Fitting a helical minibinder to peptide deformylase

The binder covers a patch of peptide deformylase built around one exposed helix, whose face runs from small polar side chains, through positive charges, to a valine and a methionine. Beside it lie a short helical turn with a greasy neighbouring loop and, toward one end, another short helix. The binder is an 81-residue minibinder that lays its second and third helices across this surface. Every structure and every effect on binding described here comes from computation, and none has been measured.

Target sequence: MLRSQAALVDPAHITTTEIQTLIRTLVKVMRRMECVGLSAPQVGVPLQVLVMEFTESMYNQNDPSVREVRELAPFSLKVFINPTMRVLDSSIVSFPEGCESISGFSAVVPRYQAVAIAGINENGENTSWQARGWPARIIQHEMDHLQGHLYIDKMDSRSFVNTRWMELNE

Starting binder: MARQRSLQEQAEDRLLAILDRYEKYLDGVQREKLRELVREIIDDLREVEDEMDPEEFVRLVKFFAKIFLGLIRMLLRRRRR

Structure prediction before any mutation:
């Protein structure tokens, strides 16, 4: 169920073919759909695995004013398994979120200005990353998916979701 | 005499059947991206088949099918607008 918290990955299993294939597949889906992040729950796998990437090419496709206002910053592929997050700057900024190739939908969402994420990378090594602005927003977006939160739920989606839930479960 | 389809061929059939079921709701760009993804998944399955027994392979195929169906469902939200 996409609204459930995702399960931890056993660290001893990170190097198994199944988990490595999951990671590669998430990266392929993210890149093929031109998204900047993807978590395993979004594709129906309830495990705490997320991937993120914002390339120089993607950065360069944005107007300079957007780069500045939204604090865009390119970063290489990040893989986080069993991540935890803490707030570094609790100031709130609000910008659109979503991957239009996948959802065709975006919503304005308030997020903290800066966060730190820690977890295990694709090689089974502990890793951490402190980010602000656009990268911090991506981190928070993907962490919500691991906790079963959907960004569309912050709009007027509760009554809409309940109606669809009843139809799908009948 | 007809041969039984291999596990690899069954995997391909399963993934393509999912796409065929939903293709009328997808635009041409979405369909092409999903076909390429299926091809990439099948290539990945071929590369790991020798590393696992048949039961593990079937579970991995079901795992990919679940991912693929999840992605299609996300894309279909766009159609309702």
């Amino acid at each position: 169920m996409l609204r459930s918290q995702a399960a931890l990955v056993d660290p001893a299993h990170i190097t198994t073919t199944e988990i490595q294939t999951l990671i590669r597949t998430l990266v392929k889906v993210m890149r093929r759909m031109e998204c900047v992040g993807l978590s395993a729950p979004q594709v129906g796998v309830p495990l705490q695995v997320l991937v993120m990437e914002f390339t120089e090419s993607m950065y360069n496709q944005n107007d300079p004013s957007v780069r500045e206002v939204r604090e865009l910053a390119p970063f290489s592929l990040k893989v986080f398994i069993n991540p935890t997050m803490r707030v570094l700057d609790s100031s709130i900024v609000s910008f659109p979120e979503g991957c239009e190739s996948i959802s065709g939908f975006s919503a304005v969402v308030p997020r903290y200005q800066a966060v730190a994420i820690a977890g295990i990378n694709e090689n089974g090594e502990n890793t951490s990353w402190q980010a602000r602005g656009w990268p911090a927003r991506i981190i928070q977006h993907e962490m919500d998916h691991l906790q079963g939160h959907l960004y569309i739920d912050k709009m007027d989606s509760r009554s809409f979701v309940n109606t669809r839930w009843m139809e799908l479960n009948e | 005499m007809a041969r039984q389809r291999s596990l690899q061929e069954q995997a391909e059939d399963r993934l393509l059947a999912i796409l065929d079921r939903y293709e009328k709701y997808l635009d041409g760009v979405q369909r092409e991206k999903l076909r390429e993804l299926v091809r990439e998944i099948i290539d990945d399955l071929r590369e790991v088949e020798d590393e696992m027994d048949p039961e593990e392979f079937v579970r991995l195929v079901k795992f990919f099918a679940k991912i693929f169906l999840g992605l299609i469902r996300m894309l279909l939200r766009r159609r309702r607008r």

In the starting model, the binder's second helix handles the charges. Its E40 forms a salt bridge with target R32, its D44 forms another with target K28, and its L37 rests on target K28 and V29. The third helix supplies most of the hydrophobic contact, with binder F63, F64, I67, L71 and M74 spread over target T21, L22, T25, V29, M33, Q42, V43, V45 and I102. Each mutant is made from the running best and compared with it, beginning with this design. Replacements always refer to the binder.

The first mutant, K33R with E40L, is predicted to be harmful. Binder K33 lies against target R32 and M33, while E40 touches target K28 and pairs with R32. The mutant has no reliable docked structure, so its new contacts are unknown. Leucine cannot make the salt bridge, which is a plausible cost, but the bulkier arginine may contribute too.

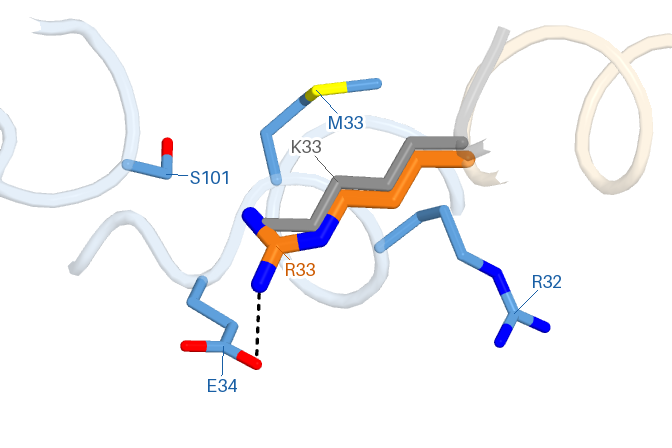
K33R near target R32, M33, E34 and S101, with the old side chain in gray, the new one in orange and target residues in blue. Only one of the repeated predictions is pictured each time, with dashes for its possible hydrogen bonds; the text counts only contacts that most of the models share.

E40Q with R77N also scores below the starting design. Binder R77 only grazes target S103, and the prediction cannot settle on a placement for this mutant. Glutamine keeps the shape of E40 but drops its charge. Both mutants that neutralize position 40 fall behind, which suggests that an acid matters beside target R32, though each carries a second replacement.

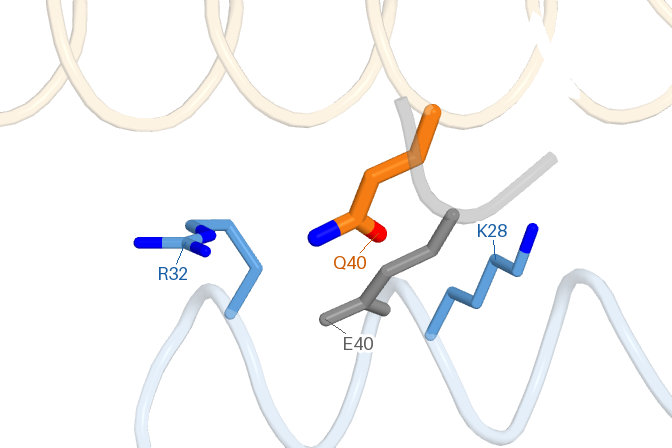
E40Q beside target K28 and R32.

M52R with I67R comes out far behind in the prediction. Binder M52 sits in a loop against target T17, and I67 nestles among target T25, V43 and V45. No trustworthy complex emerges. Pushing a long, charged arginine into that largely nonpolar hollow seems the likelier problem, although the two replacements are not separated.

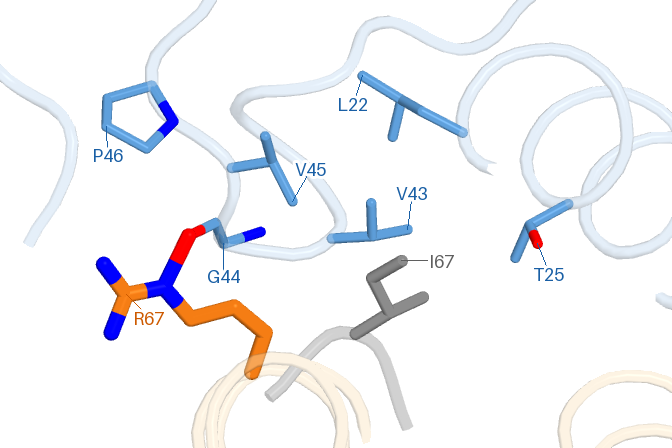
I67R among target L22, T25, V43, G44, V45 and P46.

The pair L34P and R81I is predicted to be very harmful. Binder L34 only brushes target M33 and the terminal R81 has no lasting contact, so the old contacts explain little, and the mutant's position is uncertain. Proline within a helix removes a backbone hydrogen bond and favors a kink, so it may distort the helix that presents L37 and E40.

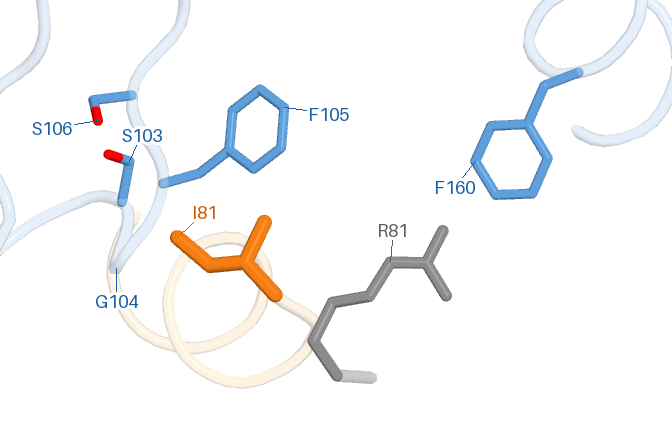
R81I near target S103, G104, F105, S106 and F160, with the mutant laid onto the earlier design's pose.

R80Y is predicted to be harmless, scoring about level with the starting design. Neither arginine nor tyrosine holds a contact with the target from this spot in the binder's tail. The binder shifts and its V48 leaves target T17, at no evident net cost. The replacement is not kept.

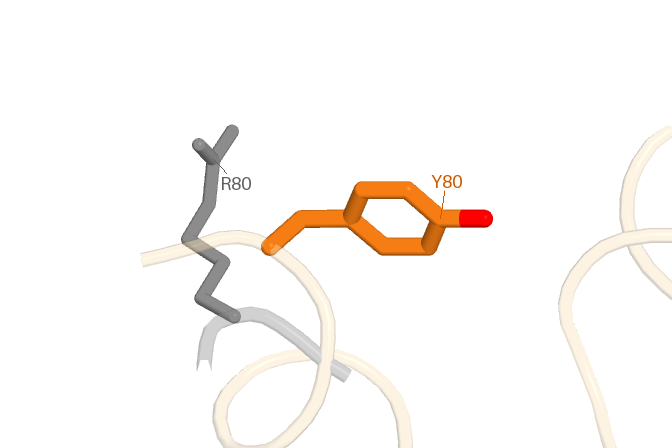
R80Y, with the old binder laid onto the new pose and no target residue close enough to be drawn.

K66F with I67A scores far below the starting design. Binder K66 skims target V43, G44 and P46, while I67 fills the space by target T25, V43 and V45. The mutant cannot be docked with confidence. Alanine would leave much of that space empty, and a phenylalanine next door may be poorly placed to compensate. Together with the arginine mutant, this hints that position 67 needs hydrophobic bulk.

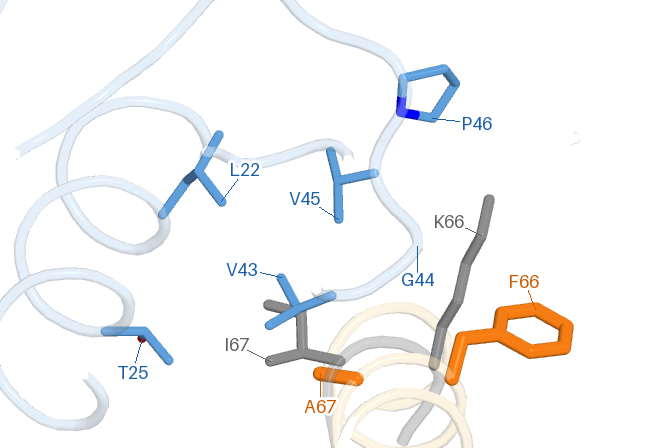
I67A and K66F near target L22, T25, V43, G44, V45 and P46, with the mutant laid onto the earlier design's pose.

With L37Y alone, the binder is predicted to bind much more weakly. The leucine fits against target K28 and V29, whereas the tyrosine version finds no convincing placement. A rigid ring tipped with a hydroxyl is probably too large for this spot between the two proteins.

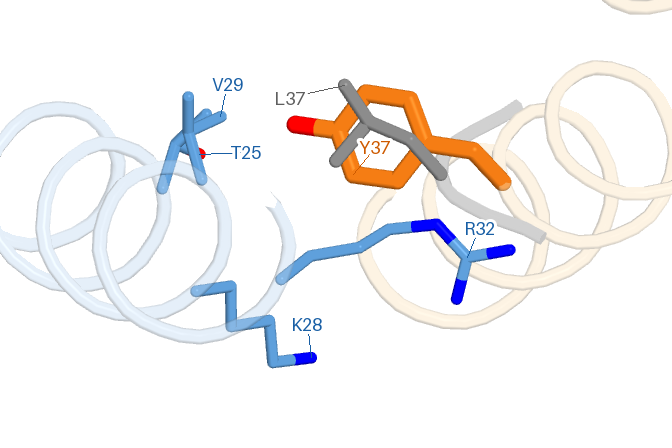
L37Y beside target T25, K28, V29 and R32.

L37M with M74A likewise comes out far behind in the prediction. This mutant swaps the branched leucine on target K28 and V29 for a flexible chain, and trims away the methionine that reaches target Q42 and I102. Its docking is too uncertain to read. Two hydrophobic contacts change at once, and either could account for the loss.

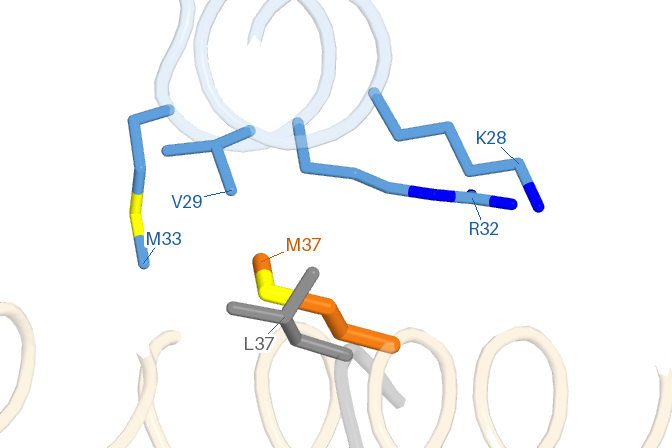
L37M beside target K28, V29, R32 and M33.

V48Q is predicted to be helpful, and becomes the running best. The valine rests on target T17, while the longer glutamine lightly touches target T17, T21 and R24. No firm new contact explains the gain. An amide may simply suit this polar edge of the site better than a hydrophobic side chain does.

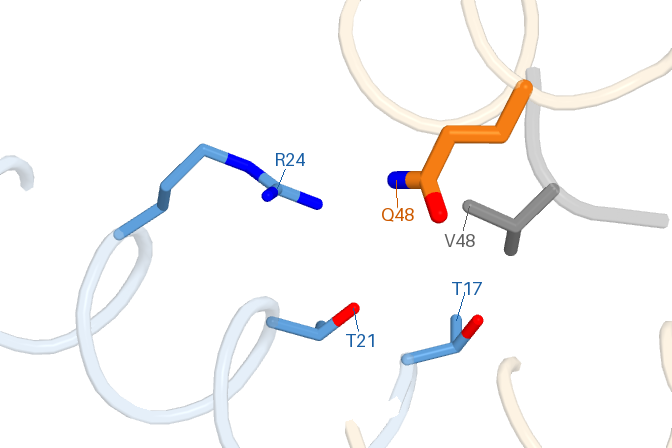
V48Q near target T17, T21 and R24.

D44Q with L71I scores far below the new running best. In that design, binder D44 forms salt bridges with target R24 and K28, and glutamine trades them for a hydrogen bond to target T21. At position 71, isoleucine keeps the leucine's contact with target V29 and adds V43. The lost charge pairing is the more visible cost, but isoleucine also branches closer to the backbone and could fit less comfortably.

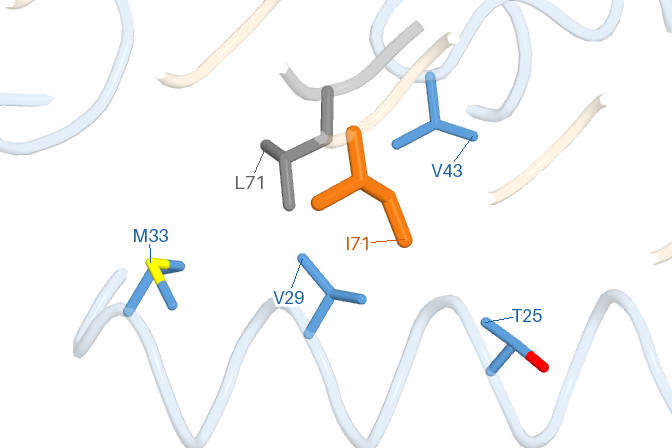
L71I among target T25, V29, M33 and V43.

E36A with E40D comes out ahead in the prediction, and both replacements join V48Q in the running best. Binder E36 and E40 had each formed a salt bridge with target R32. Alanine gives up its bridge but still touches R32, while the shorter aspartate keeps both its bridge and its contact with target K28. The binder shifts, bringing its L37 against target R32 and moving its K33 from target R32 to E34. Binder D44 loses target R24, and F63 loses target E18. One well-placed acid may be enough for R32, though neither replacement can take the credit alone.

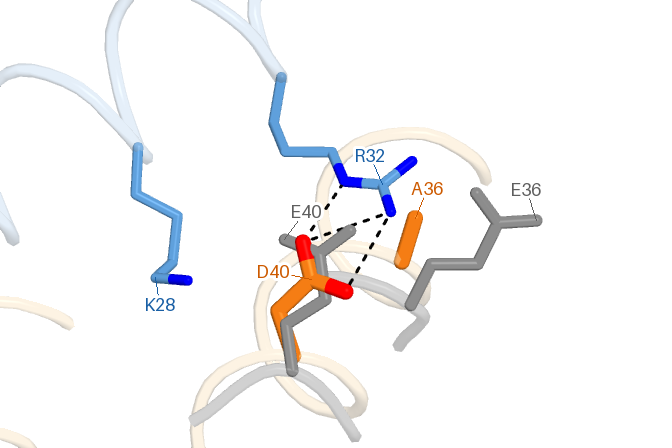
E40D and E36A beside target K28 and R32, with the old binder laid onto the new pose.

K66R makes no real difference to the prediction and is not carried forward. Lysine glances off target V43 and G44, and arginine does much the same at V43 and V45. As the binder adjusts, its R78 meets target E100 and its D40 slips off target K28. Position 66 seems peripheral enough to accept either positive side chain.

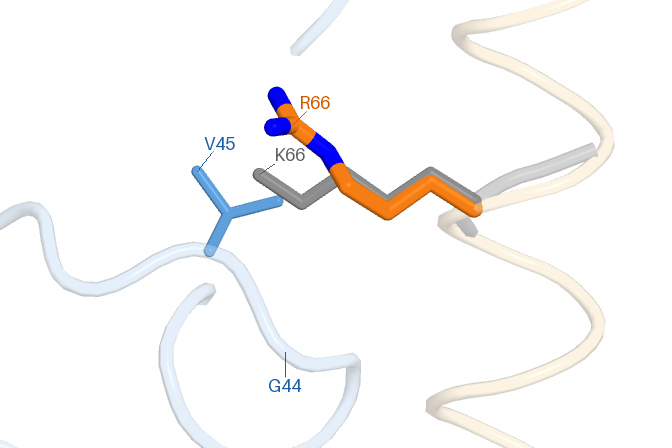
K66R near target G44 and V45.

A36D scores below the running best. Aspartate keeps the alanine's contact with target R32 and adds a salt bridge to it. The binder moves as well, so that its K33 loses target E34 while its D44, L60 and F63 pick up target R24, T21 and E18. These gains do not explain the drop. Aspartate favors a helix less than alanine does, and here it sits one turn from D40, whose like charge may repel it. An extra salt bridge in a model does not guarantee a better design.

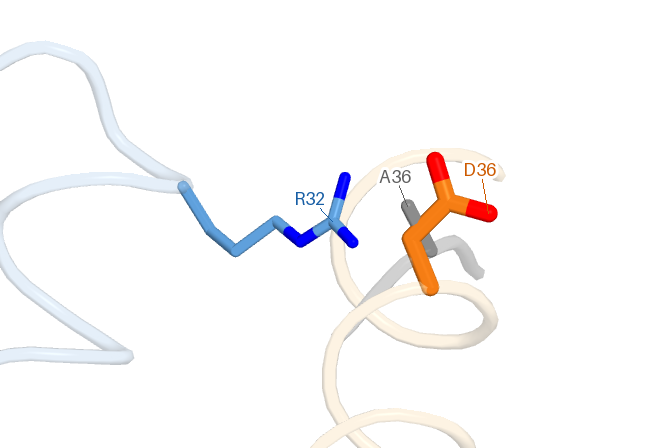
A36D beside target R32.

L71R is predicted to be very harmful. The leucine lies on target V29 and M33, and with arginine there the prediction offers no dependable arrangement of the two proteins. Burying a charge against these nonpolar side chains is probably costly.

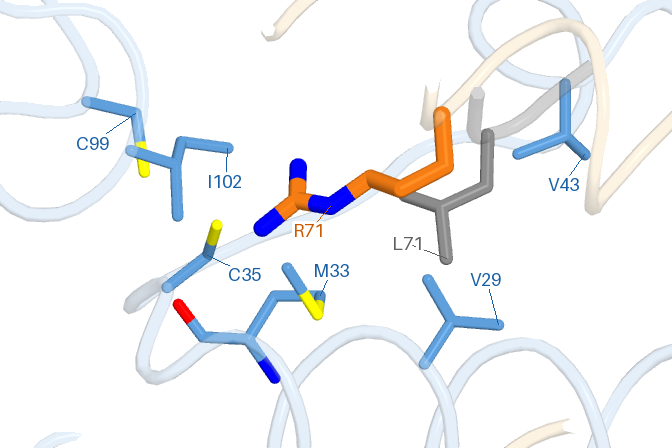
L71R among target V29, M33, C35, V43, C99 and I102.

F63L with R80N is predicted to be harmless but brings no gain, so the running best stands. Leucine retains the phenylalanine's contacts with target T21 and L22 and lets go of T25, while position 80 stays clear of the target. In the shifted complex, binder E56 hydrogen-bonds to target T17, L60 reaches target T21 and D44 regains target R24, but D40 leaves target K28. Position 63 apparently does not require an aromatic ring.

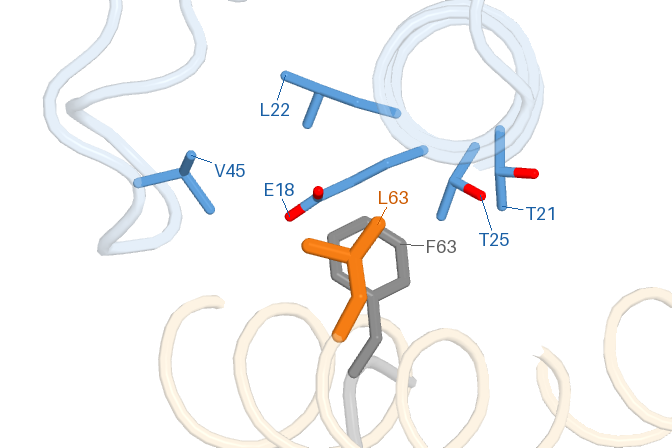
F63L near target E18, T21, L22, T25 and V45.

The mutant carrying L71M and R78A comes out far behind in the prediction. Methionine touches target V29 but loses the leucine's contact with M33. Alanine at 78 settles against target I102 and S103, where the arginine had no lasting partner. The binder repositions, gaining contacts with target R24, V45 and F105, while its K33, L37 and F63 lose target E34, R32 and T21 respectively. The cause is not isolated, but every mutant that gives up L71 has fared badly, which points to a preference for leucine's shape.

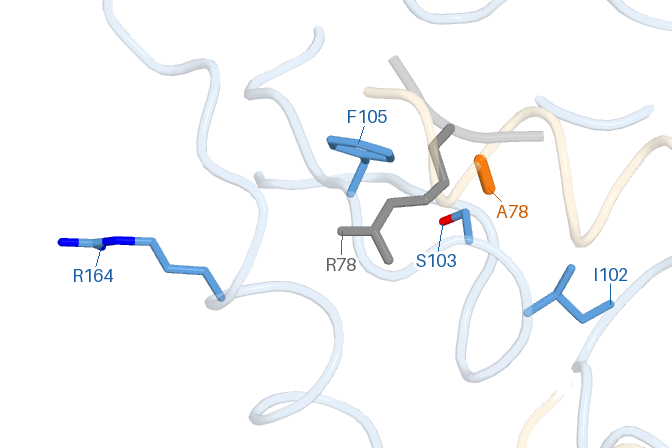
R78A near target I102, S103, F105 and R164.

L37F is predicted to bind far more weakly than the running best. Leucine spans target K28, V29 and R32, whereas phenylalanine keeps only V29 of these and turns toward T25. The binder is displaced, and although its L60 reaches target T21, its K33 loses a salt bridge with target E34. Since phenylalanine has no hydroxyl, the ring itself is probably the trouble for both aromatic replacements here.

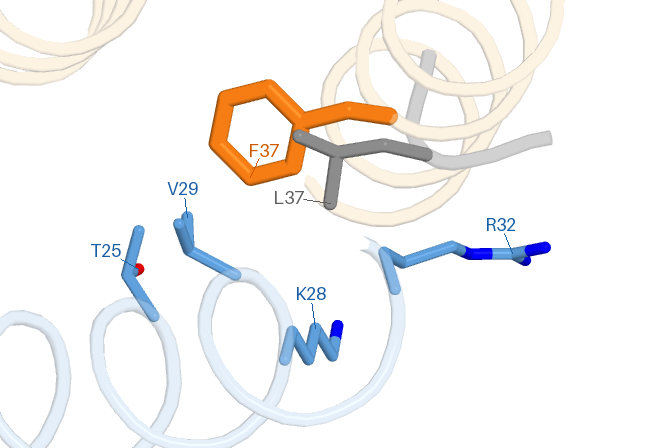
L37F beside target T25, K28, V29 and R32.

V29D with L37I scores above the running best, and both are kept. Isoleucine holds on to target V29 and R32 and exchanges K28 for M33. The binder's own V29 had no persistent contact, and the aspartate replacing it just reaches target S101. With the accompanying shift, binder K33 touches target R32 and hydrogen-bonds to S101, and D44 pairs with target R24 again. A compact, branched side chain at 37 may let the helix seat better, but the aspartate could share in the gain.

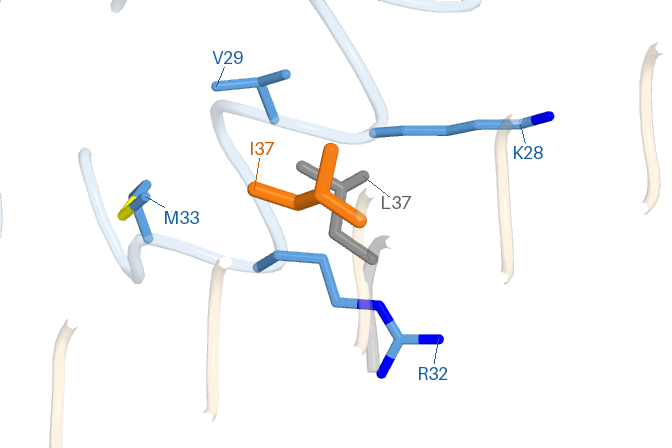
L37I beside target K28, V29, R32 and M33.

That mutant is the best design overall. It carries V29D, E36A, L37I, E40D and V48Q, has a confidently modelled interface, and comes out far ahead of the starting binder in the prediction.

Final binder: MARQRSLQEQAEDRLLAILDRYEKYLDGDQREKLRAIVRDIIDDLREQEDEMDPEEFVRLVKFFAKIFLGLIRMLLRRRRR

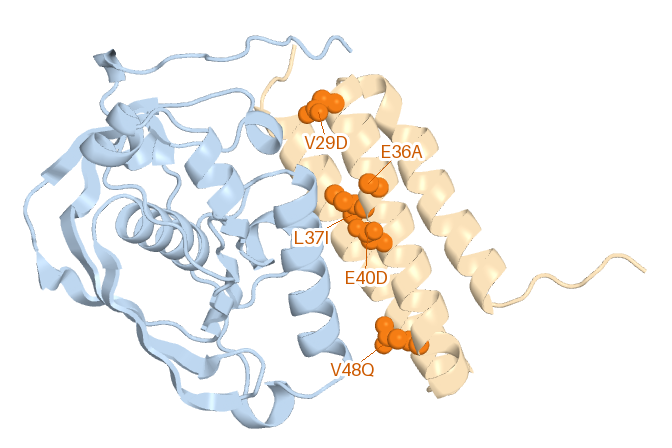
The whole final complex, with the target in pale blue, the binder in pale orange and the side chains that differ from the start as orange spheres.

Against this target, the predictions favor a hydrophobic strip flanked by well-placed acids. On the binder's third helix, the strip consists of L60, F63 and F64 around target T21, L22 and T25, I67 on target T25 and V43, L71 on target V29, and M74 and L75 by target I102. Position 63 tolerates leucine, but 67 and 71 are best left as isoleucine and leucine. On the second helix, the favored pattern is a branched aliphatic side chain at 37, an acid at 40 for target R32, an acid at 44 for target R24 and K28, alanine at 36 and a polar glutamine at 48. In the final model, binder K33 pairs with target E34 and joins Q30 in hydrogen bonding to target S101.

The predictions argue against rings at 37, charge in the hydrophobic strip and aspartate at 36. With less certainty, because the replacements came in pairs, they also discourage shrinking 67 or 74, neutralizing 40 or 44, and placing proline within the second helix. The changes tried at position 80, and the swap of lysine for arginine at 66, make little predicted difference.